Side-chain swaps in an antibody against a streptococcal glycosyl transferase

The target was a family 8 glycosyl transferase from Streptococcus, possibly a single domain of it.

Target sequence: MEHLEFLIKALPDVHFHILAHTTFASQVVDLQRYLNVTIYPGFNRYNFENVLSKVDFYLDINHFNEIMNITQEIHNLGKPIFAFDNTSKDPTGGSQIFSSQTPETMVVAIKAYLNSLDK

Starting antibody Fv, numbered sequentially along each chain: VH: QVQLQESGPGLVKPSETLSLTCTVSGFSISSDTWSWIRQPPGKGLEWIGYINPYGNTYFHSPLKSRVTISVDTSKNQFSLKLSSVTAADTAVYYCAKRGEDSGGSPFFFDALEYWGQGTLVTVSS VL: DIQMTQSPSSLSASVGDRVTITCRASENIYLFLAWYQQKQGKAPKLLLYAASILADGVPSRFSGSGSGTDYTLTISSLQPEDFATYFCQHFFGYERTFGQGTKLEIK

Predicted complex (target, then binder):
């Protein structure tokens, strides 16, 4: 996942929910040490839908192909998608795209979005 | 205009609990992040911690076991408690708020634009 | 935790001088840095945020630069009112650590 640990450290007030079908790489499992991270091993549609209903936005930062039209489901909930230029998979073109060379620009946009919700 | 004012006892005995309150005017306390900073006489600034709009707190590691930050929304106040104080805890204590940008600049949201005037707390027998 | 080291610890300069103060982080802080000015007996005042953006009402003689671990505050032409202590602070990770400060004295 592109810049995931950087994003976790830059956004301590954001809780990260990390889900996958299969076994995570050891470097992803190690992220459980962070206070603002929950990892969900194994794909479960009920848990996925429950988490999806609670999140404020989606990070399209995995280099693998999209699973189960996630970007369409997020768009259907009216929630934004943030992606890097080398990870974006959204066929609608509605995602906010950021350079993987300057990941702090995504942090700026995420903070601006969250501030708009608190008002 | 956001304004912050610290209040509390200026003298605390060793081993007791230091307790301060910051009264906020011009802004609702429930919608932002609120910070405590201290400065021992003649020394630098030391960040103590903050509380975010969701009630989560983050503290400077060496102080973590002794520090509590809480919010009283009915009084528009937030508070600091520091337990088991020693002479090393003598300092000017500041409350602070991150800056606001009507254009939504995220970096500015973390930088501390609004500060109280500071209150000296002396730990002495 | 990210340590912030300022240099110099103190500095004497004359009105009109160009003054440079540096702040070094123990790891990359990605421009998540602010600079503050503190005059004797007063609360700190925000000068710059995001490493280089001037806060409202701050004179243009103040500027900031840097990236990664190395950041610089510059006063292009020192004025008598600039006598103060200057602090950097980072905002990356869980803590918000200040540098130890730089005391600027006018000759």

All structures and outcomes here were computed from predicted interfaces, not measured.

The first mutant combined heavy-chain Y50I and Y54K in CDR-H2. Tyr50 packed against and hydrogen-bonded to Asp13 in a target loop, while Tyr54 only grazed it. The predicted call was much worse. No reliable pose emerged, so new contacts could not be read. Isoleucine cannot donate a side-chain hydrogen bond, which may have mattered.

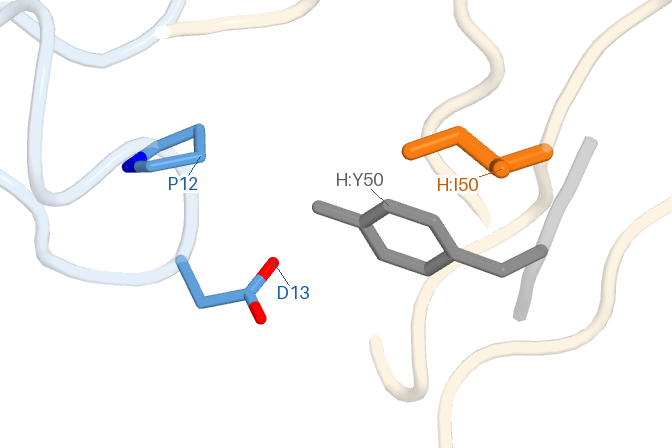
Heavy-chain Y50I near target Pro12 and Asp13, with the old side chain gray, the new one orange and target residues blue. Throughout, dashed lines are the polar contacts of just the one model drawn; the discussion ignores those that don't recur across predictions.

Heavy-chain P53S came with light-chain R96I. Pro53 had no steady target contact, and Arg96 in CDR-L3 brushed the target's Pro12. Relative to the running best, the pair made the predicted interaction far weaker. The pose was uncertain, and the old contacts do not explain the loss.

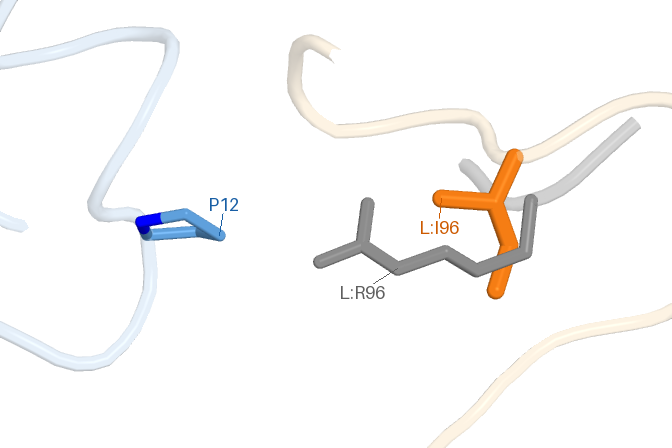
Light-chain R96I near target Pro12.

Heavy-chain Y50I was then paired with P53M, replacing the tyrosine on target Asp13 and the proline that made no lasting contact. Predicted affinity fell sharply, with no trustworthy pose. The shared Y50I cast suspicion on losing the tyrosine, although it was never tested alone.

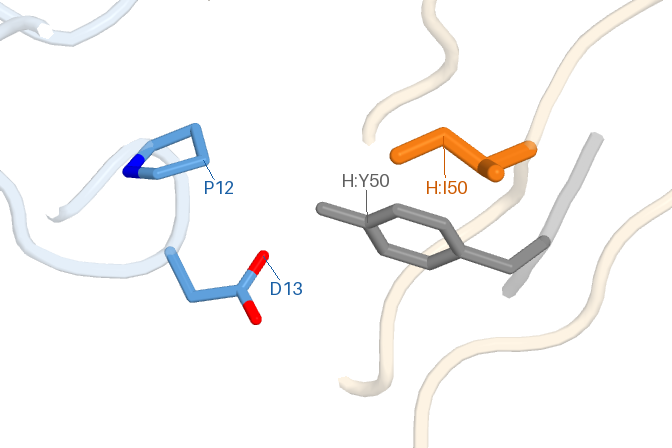
Heavy-chain Y50I beside target Pro12 and Asp13.

Another mutant joined heavy-chain N52D to light-chain Y30T. Asn52 packed on and hydrogen-bonded to target Asp13, and Tyr30 in CDR-L1 lay against Phe6 on a target helix. The computed verdict was much worse. The antibody could not be placed reliably, but aspartate would plausibly repel Asp13, and threonine offers Phe6 no ring.

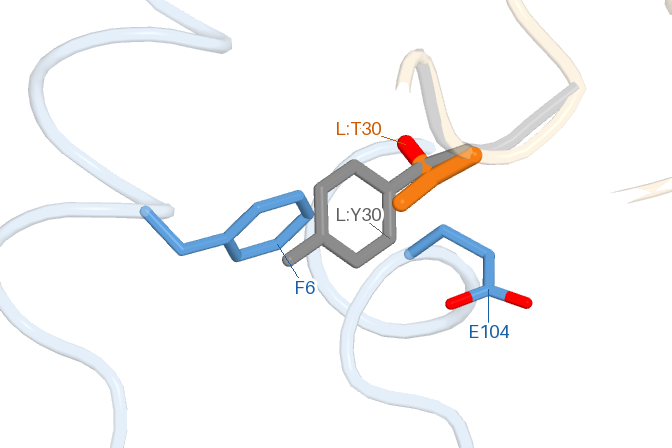
Light-chain Y30T, laid onto the earlier design's pose, near target Phe6 and Glu104.

Light-chain F32V and G93W followed. Phe32 packed on the target's Ala10 and Val107, while Gly93 made a backbone-to-backbone hydrogen bond with target Lys9. Against the running best, the modelled interaction was far weaker, and no clear pose formed. Valine may have left a gap, or tryptophan may have crowded the close approach of the backbones.

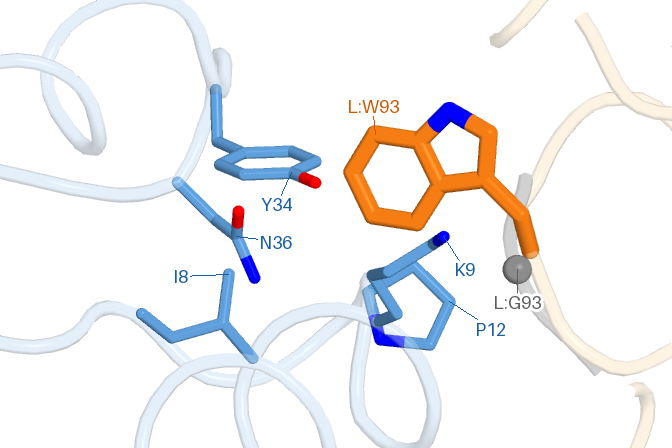
Light-chain G93W among target Ile8, Lys9, Pro12, Tyr34 and Asn36.

Light-chain Y30H and F92N changed neighbors on the same target helix: Tyr30 touched Phe6, and Phe92 covered Phe6, Lys9 and Ala10. Expected affinity dropped steeply, and the pose was unresolved. A small polar asparagine probably suited this largely nonpolar patch poorly.

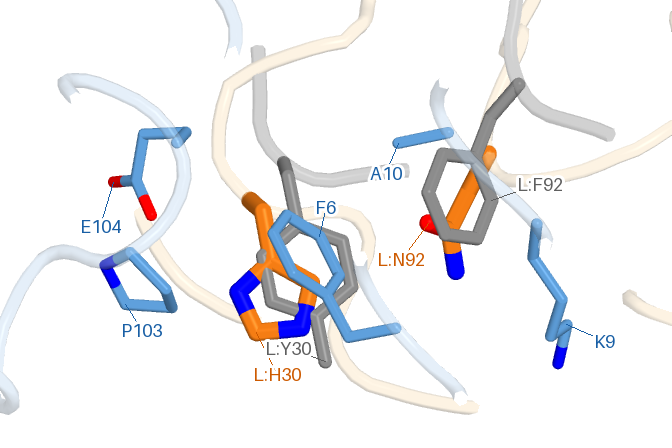
Light-chain Y30H and F92N near target Phe6, Lys9, Ala10 and Glu104.

Light-chain F92W and G93I enlarged both the ring over that patch and the glycine bonded to target Lys9. The prediction came out much worse, without a dependable pose. Added bulk may not have fitted, particularly at position 93, where a side chain could force the backbones apart.

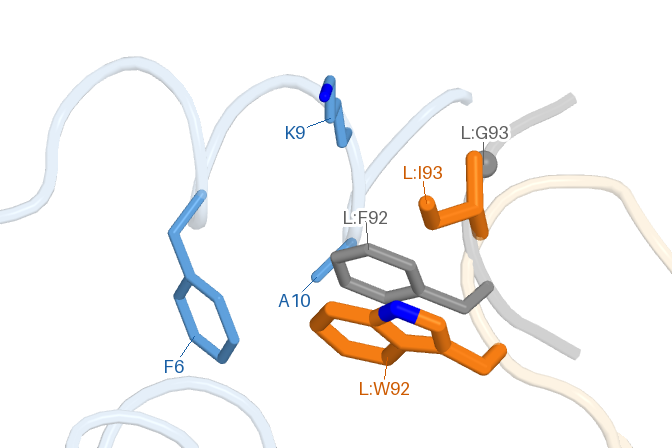
Light-chain F92W and G93I near target Phe6, Lys9 and Ala10.

Light-chain Y30I was combined with Y94P. Tyr30 rested on target Phe6, while Tyr94 packed among the target loop residues Pro12, Tyr34 and Asn36 and hydrogen-bonded to Asn36 and the Leu35 backbone. The predicted interaction was far weaker than that of the running best. No convincing pose appeared. Proline lacks tyrosine's reach and hydroxyl, a likely cost alongside the ring lost at position 30.

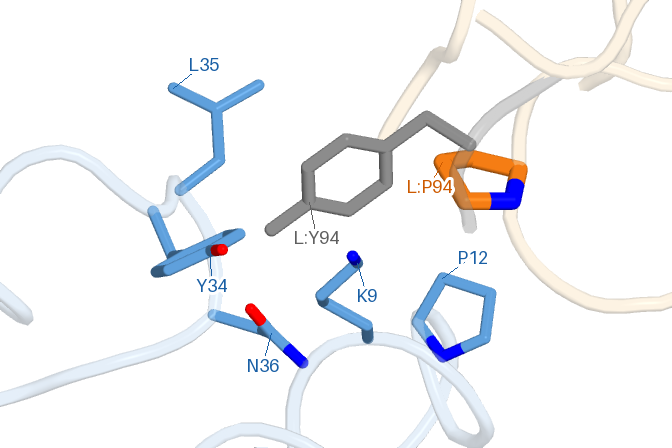
Light-chain Y94P near target Pro12, Tyr34, Leu35 and Asn36.

Heavy-chain Y50E and D110L replaced the tyrosine bonded to target Asp13 and the CDR-H3 aspartate that formed a salt bridge with target Lys111. Computed affinity declined greatly, and the placement was uncertain. Either swap could have been responsible, since glutamate would bring like charge toward Asp13 and leucine cannot pair with lysine's charge.

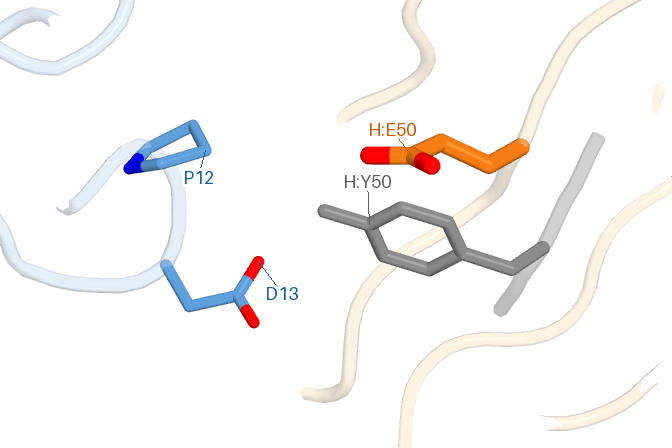
Heavy-chain Y50E near target Pro12 and Asp13.

Light-chain Y30V and Y94V put valine in place of the tyrosines on target Phe6 and around target Asn36. The predicted call was much worse, with no settled pose. Valine is nonpolar but short, and probably could not replace either ring's packing or Tyr94's hydrogen bonds.

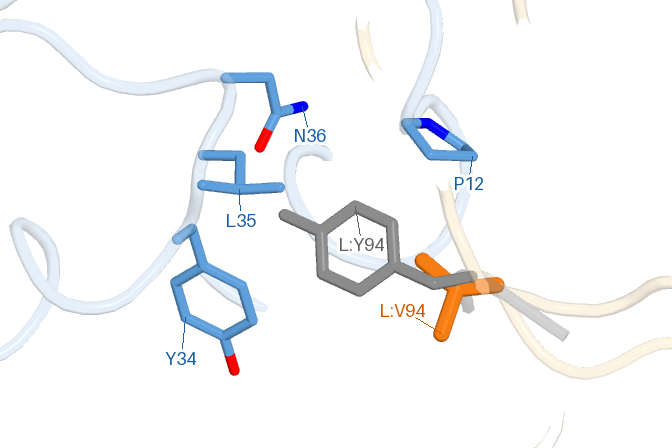
Light-chain Y94V near target Pro12, Tyr34, Leu35 and Asn36.

Heavy-chain S31R was tried with light-chain Y30H. Ser31 in CDR-H1 had no steady target contact, and Tyr30 packed on target Phe6. Relative to the running best, these swaps made the predicted interaction stronger, and both were carried forward. His30 kept the Phe6 contact and also packed on target Glu104, while Arg31 merely brushed target Lys119. A compact polar ring may suit a spot between an aromatic and an acidic residue, though neither swap was isolated. The result also pointed to F92N as the likelier problem in the earlier Y30H mutant.

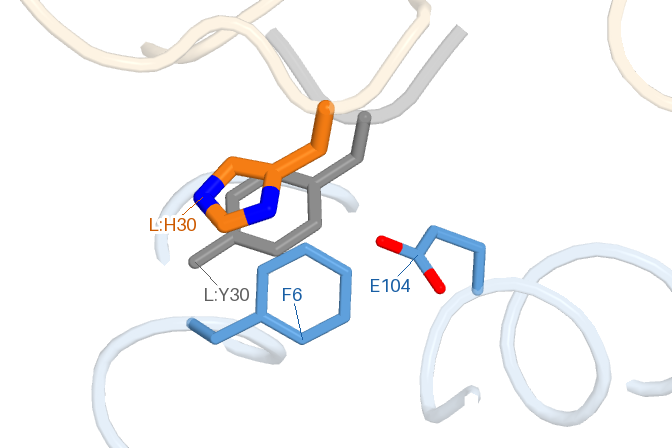
Light-chain Y30H near target Phe6 and Glu104.

Heavy-chain P53K and Y54R were made on this new background, where Pro53 still lacked a steady contact and Tyr54 now hydrogen-bonded to target Asp118. Predicted affinity improved, and the mutant became the running best. Lys53 packed against Asp118 and formed a salt bridge with it, while Arg54 only skimmed target Asp56. Heavy-chain Tyr58 lost its packing on Pro12, and light-chain His30 lost its packing on Glu104. Positive charge near these acidic residues plausibly outweighed the losses, something serine and methionine at position 53 could not have supplied, but the credit belonged to the pair.

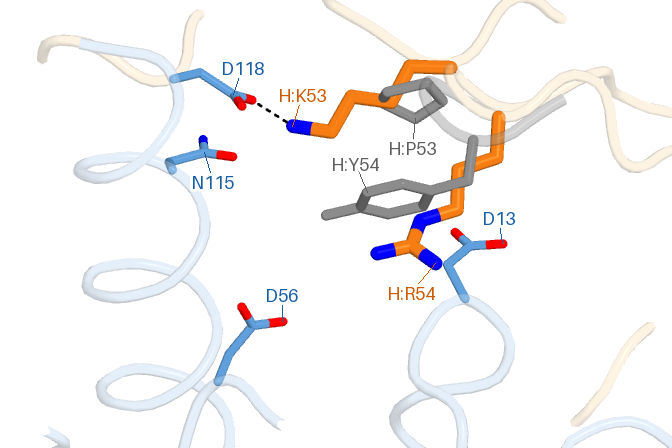
Heavy-chain P53K and Y54R near target Asp13, Asp56, Asn115 and Asp118.

Light-chain F92I and Y94S came next. Phe92 covered target Phe6, Lys9 and Ala10, and Tyr94 packed on Pro12, Tyr34, Leu35 and Asn36 with its hydrogen bonds intact. The computed verdict was worse, so the running best stood. Ile92 kept the same packing partners, but Ser94 had no steady contact, and heavy-chain Tyr58 regained its packing on Pro12. The lost Tyr94 contacts were the likelier cause: serine has a hydroxyl but apparently too little reach.

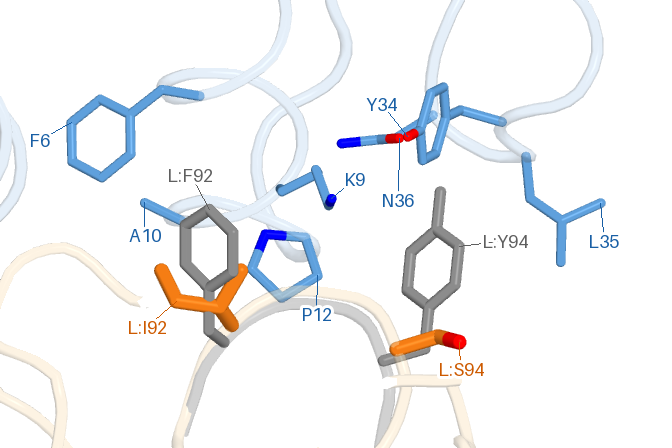
Light-chain F92I and Y94S near target Phe6, Lys9, Ala10, Pro12, Tyr34 and Asn36.

Heavy-chain D101F and F109S altered CDR-H3, where Asp101 packed on and hydrogen-bonded to target Asn115 and Phe109 packed on target Val108. Compared with the running best, the modelled interaction was weaker, and the swaps were dropped. Neither new residue held a steady contact. Heavy-chain Phe108 shifted from Val108 to Asn115, and Phe107 left Asn115. Light-chain His30 gained packing and a hydrogen bond with Glu104, and heavy-chain Arg98 no longer sat near the like-charged Lys111, but this did not compensate. Exchanging polar and nonpolar character probably mismatched both sites on this helix.

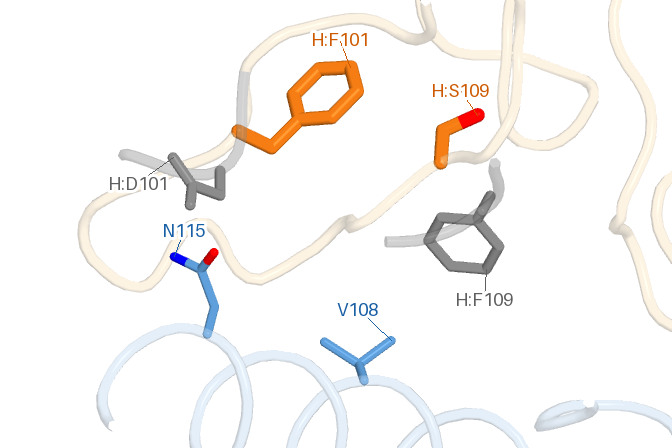
Heavy-chain D101F and F109S near target Val108 and Asn115.

The overall best design carried heavy-chain S31R, P53K and Y54R with light-chain Y30H. It was predicted to bind far better than the start, with moderate confidence in its interface.

Its sequence: VH: QVQLQESGPGLVKPSETLSLTCTVSGFSISRDTWSWIRQPPGKGLEWIGYINKRGNTYFHSPLKSRVTISVDTSKNQFSLKLSSVTAADTAVYYCAKRGEDSGGSPFFFDALEYWGQGTLVTVSS VL: DIQMTQSPSSLSASVGDRVTITCRASENIHLFLAWYQQKQGKAPKLLLYAASILADGVPSRFSGSGSGTDYTLTISSLQPEDFATYFCQHFFGYERTFGQGTKLEIK

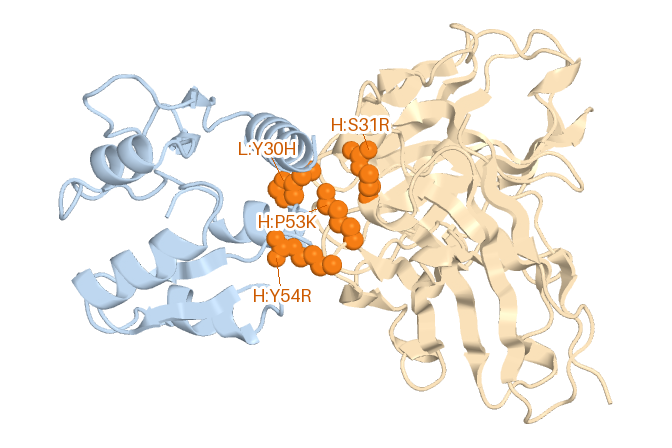
The whole final complex, with the target pale blue, the binder pale orange and side chains that differ from the start as orange spheres.

For this target, the predictions favored light-chain rings at positions 30, 32 and 92 over the patch formed by target Phe6, Ala10 and Val107, with histidine at 30 and isoleucine able to keep the contacts at 92. They favored glycine at light-chain 93 against the backbone of target Lys9, whose charge paired with light-chain Glu27, and a long, hydrogen-bonding tyrosine at 94 reaching target Leu35 and Asn36.

On the heavy chain, they favored hydrogen-bond donors at 50 and 52 for target Asp13, Tyr58 for the Pro12 backbone, and positive charge at 53 and 54 near Asp118 and Asp56. In CDR-H3, they favored Phe107, Phe108 and Phe109 along the target helix bearing Val108, with Asp101 meeting Asn115 and Asp110 meeting Lys111. Because every swap came paired, these preferences were inferences. The changes to avoid appeared to be negative charge near target Asp13, bulk at light-chain 93, short side chains at light-chain 94, and small polar residues in place of the packing phenylalanines.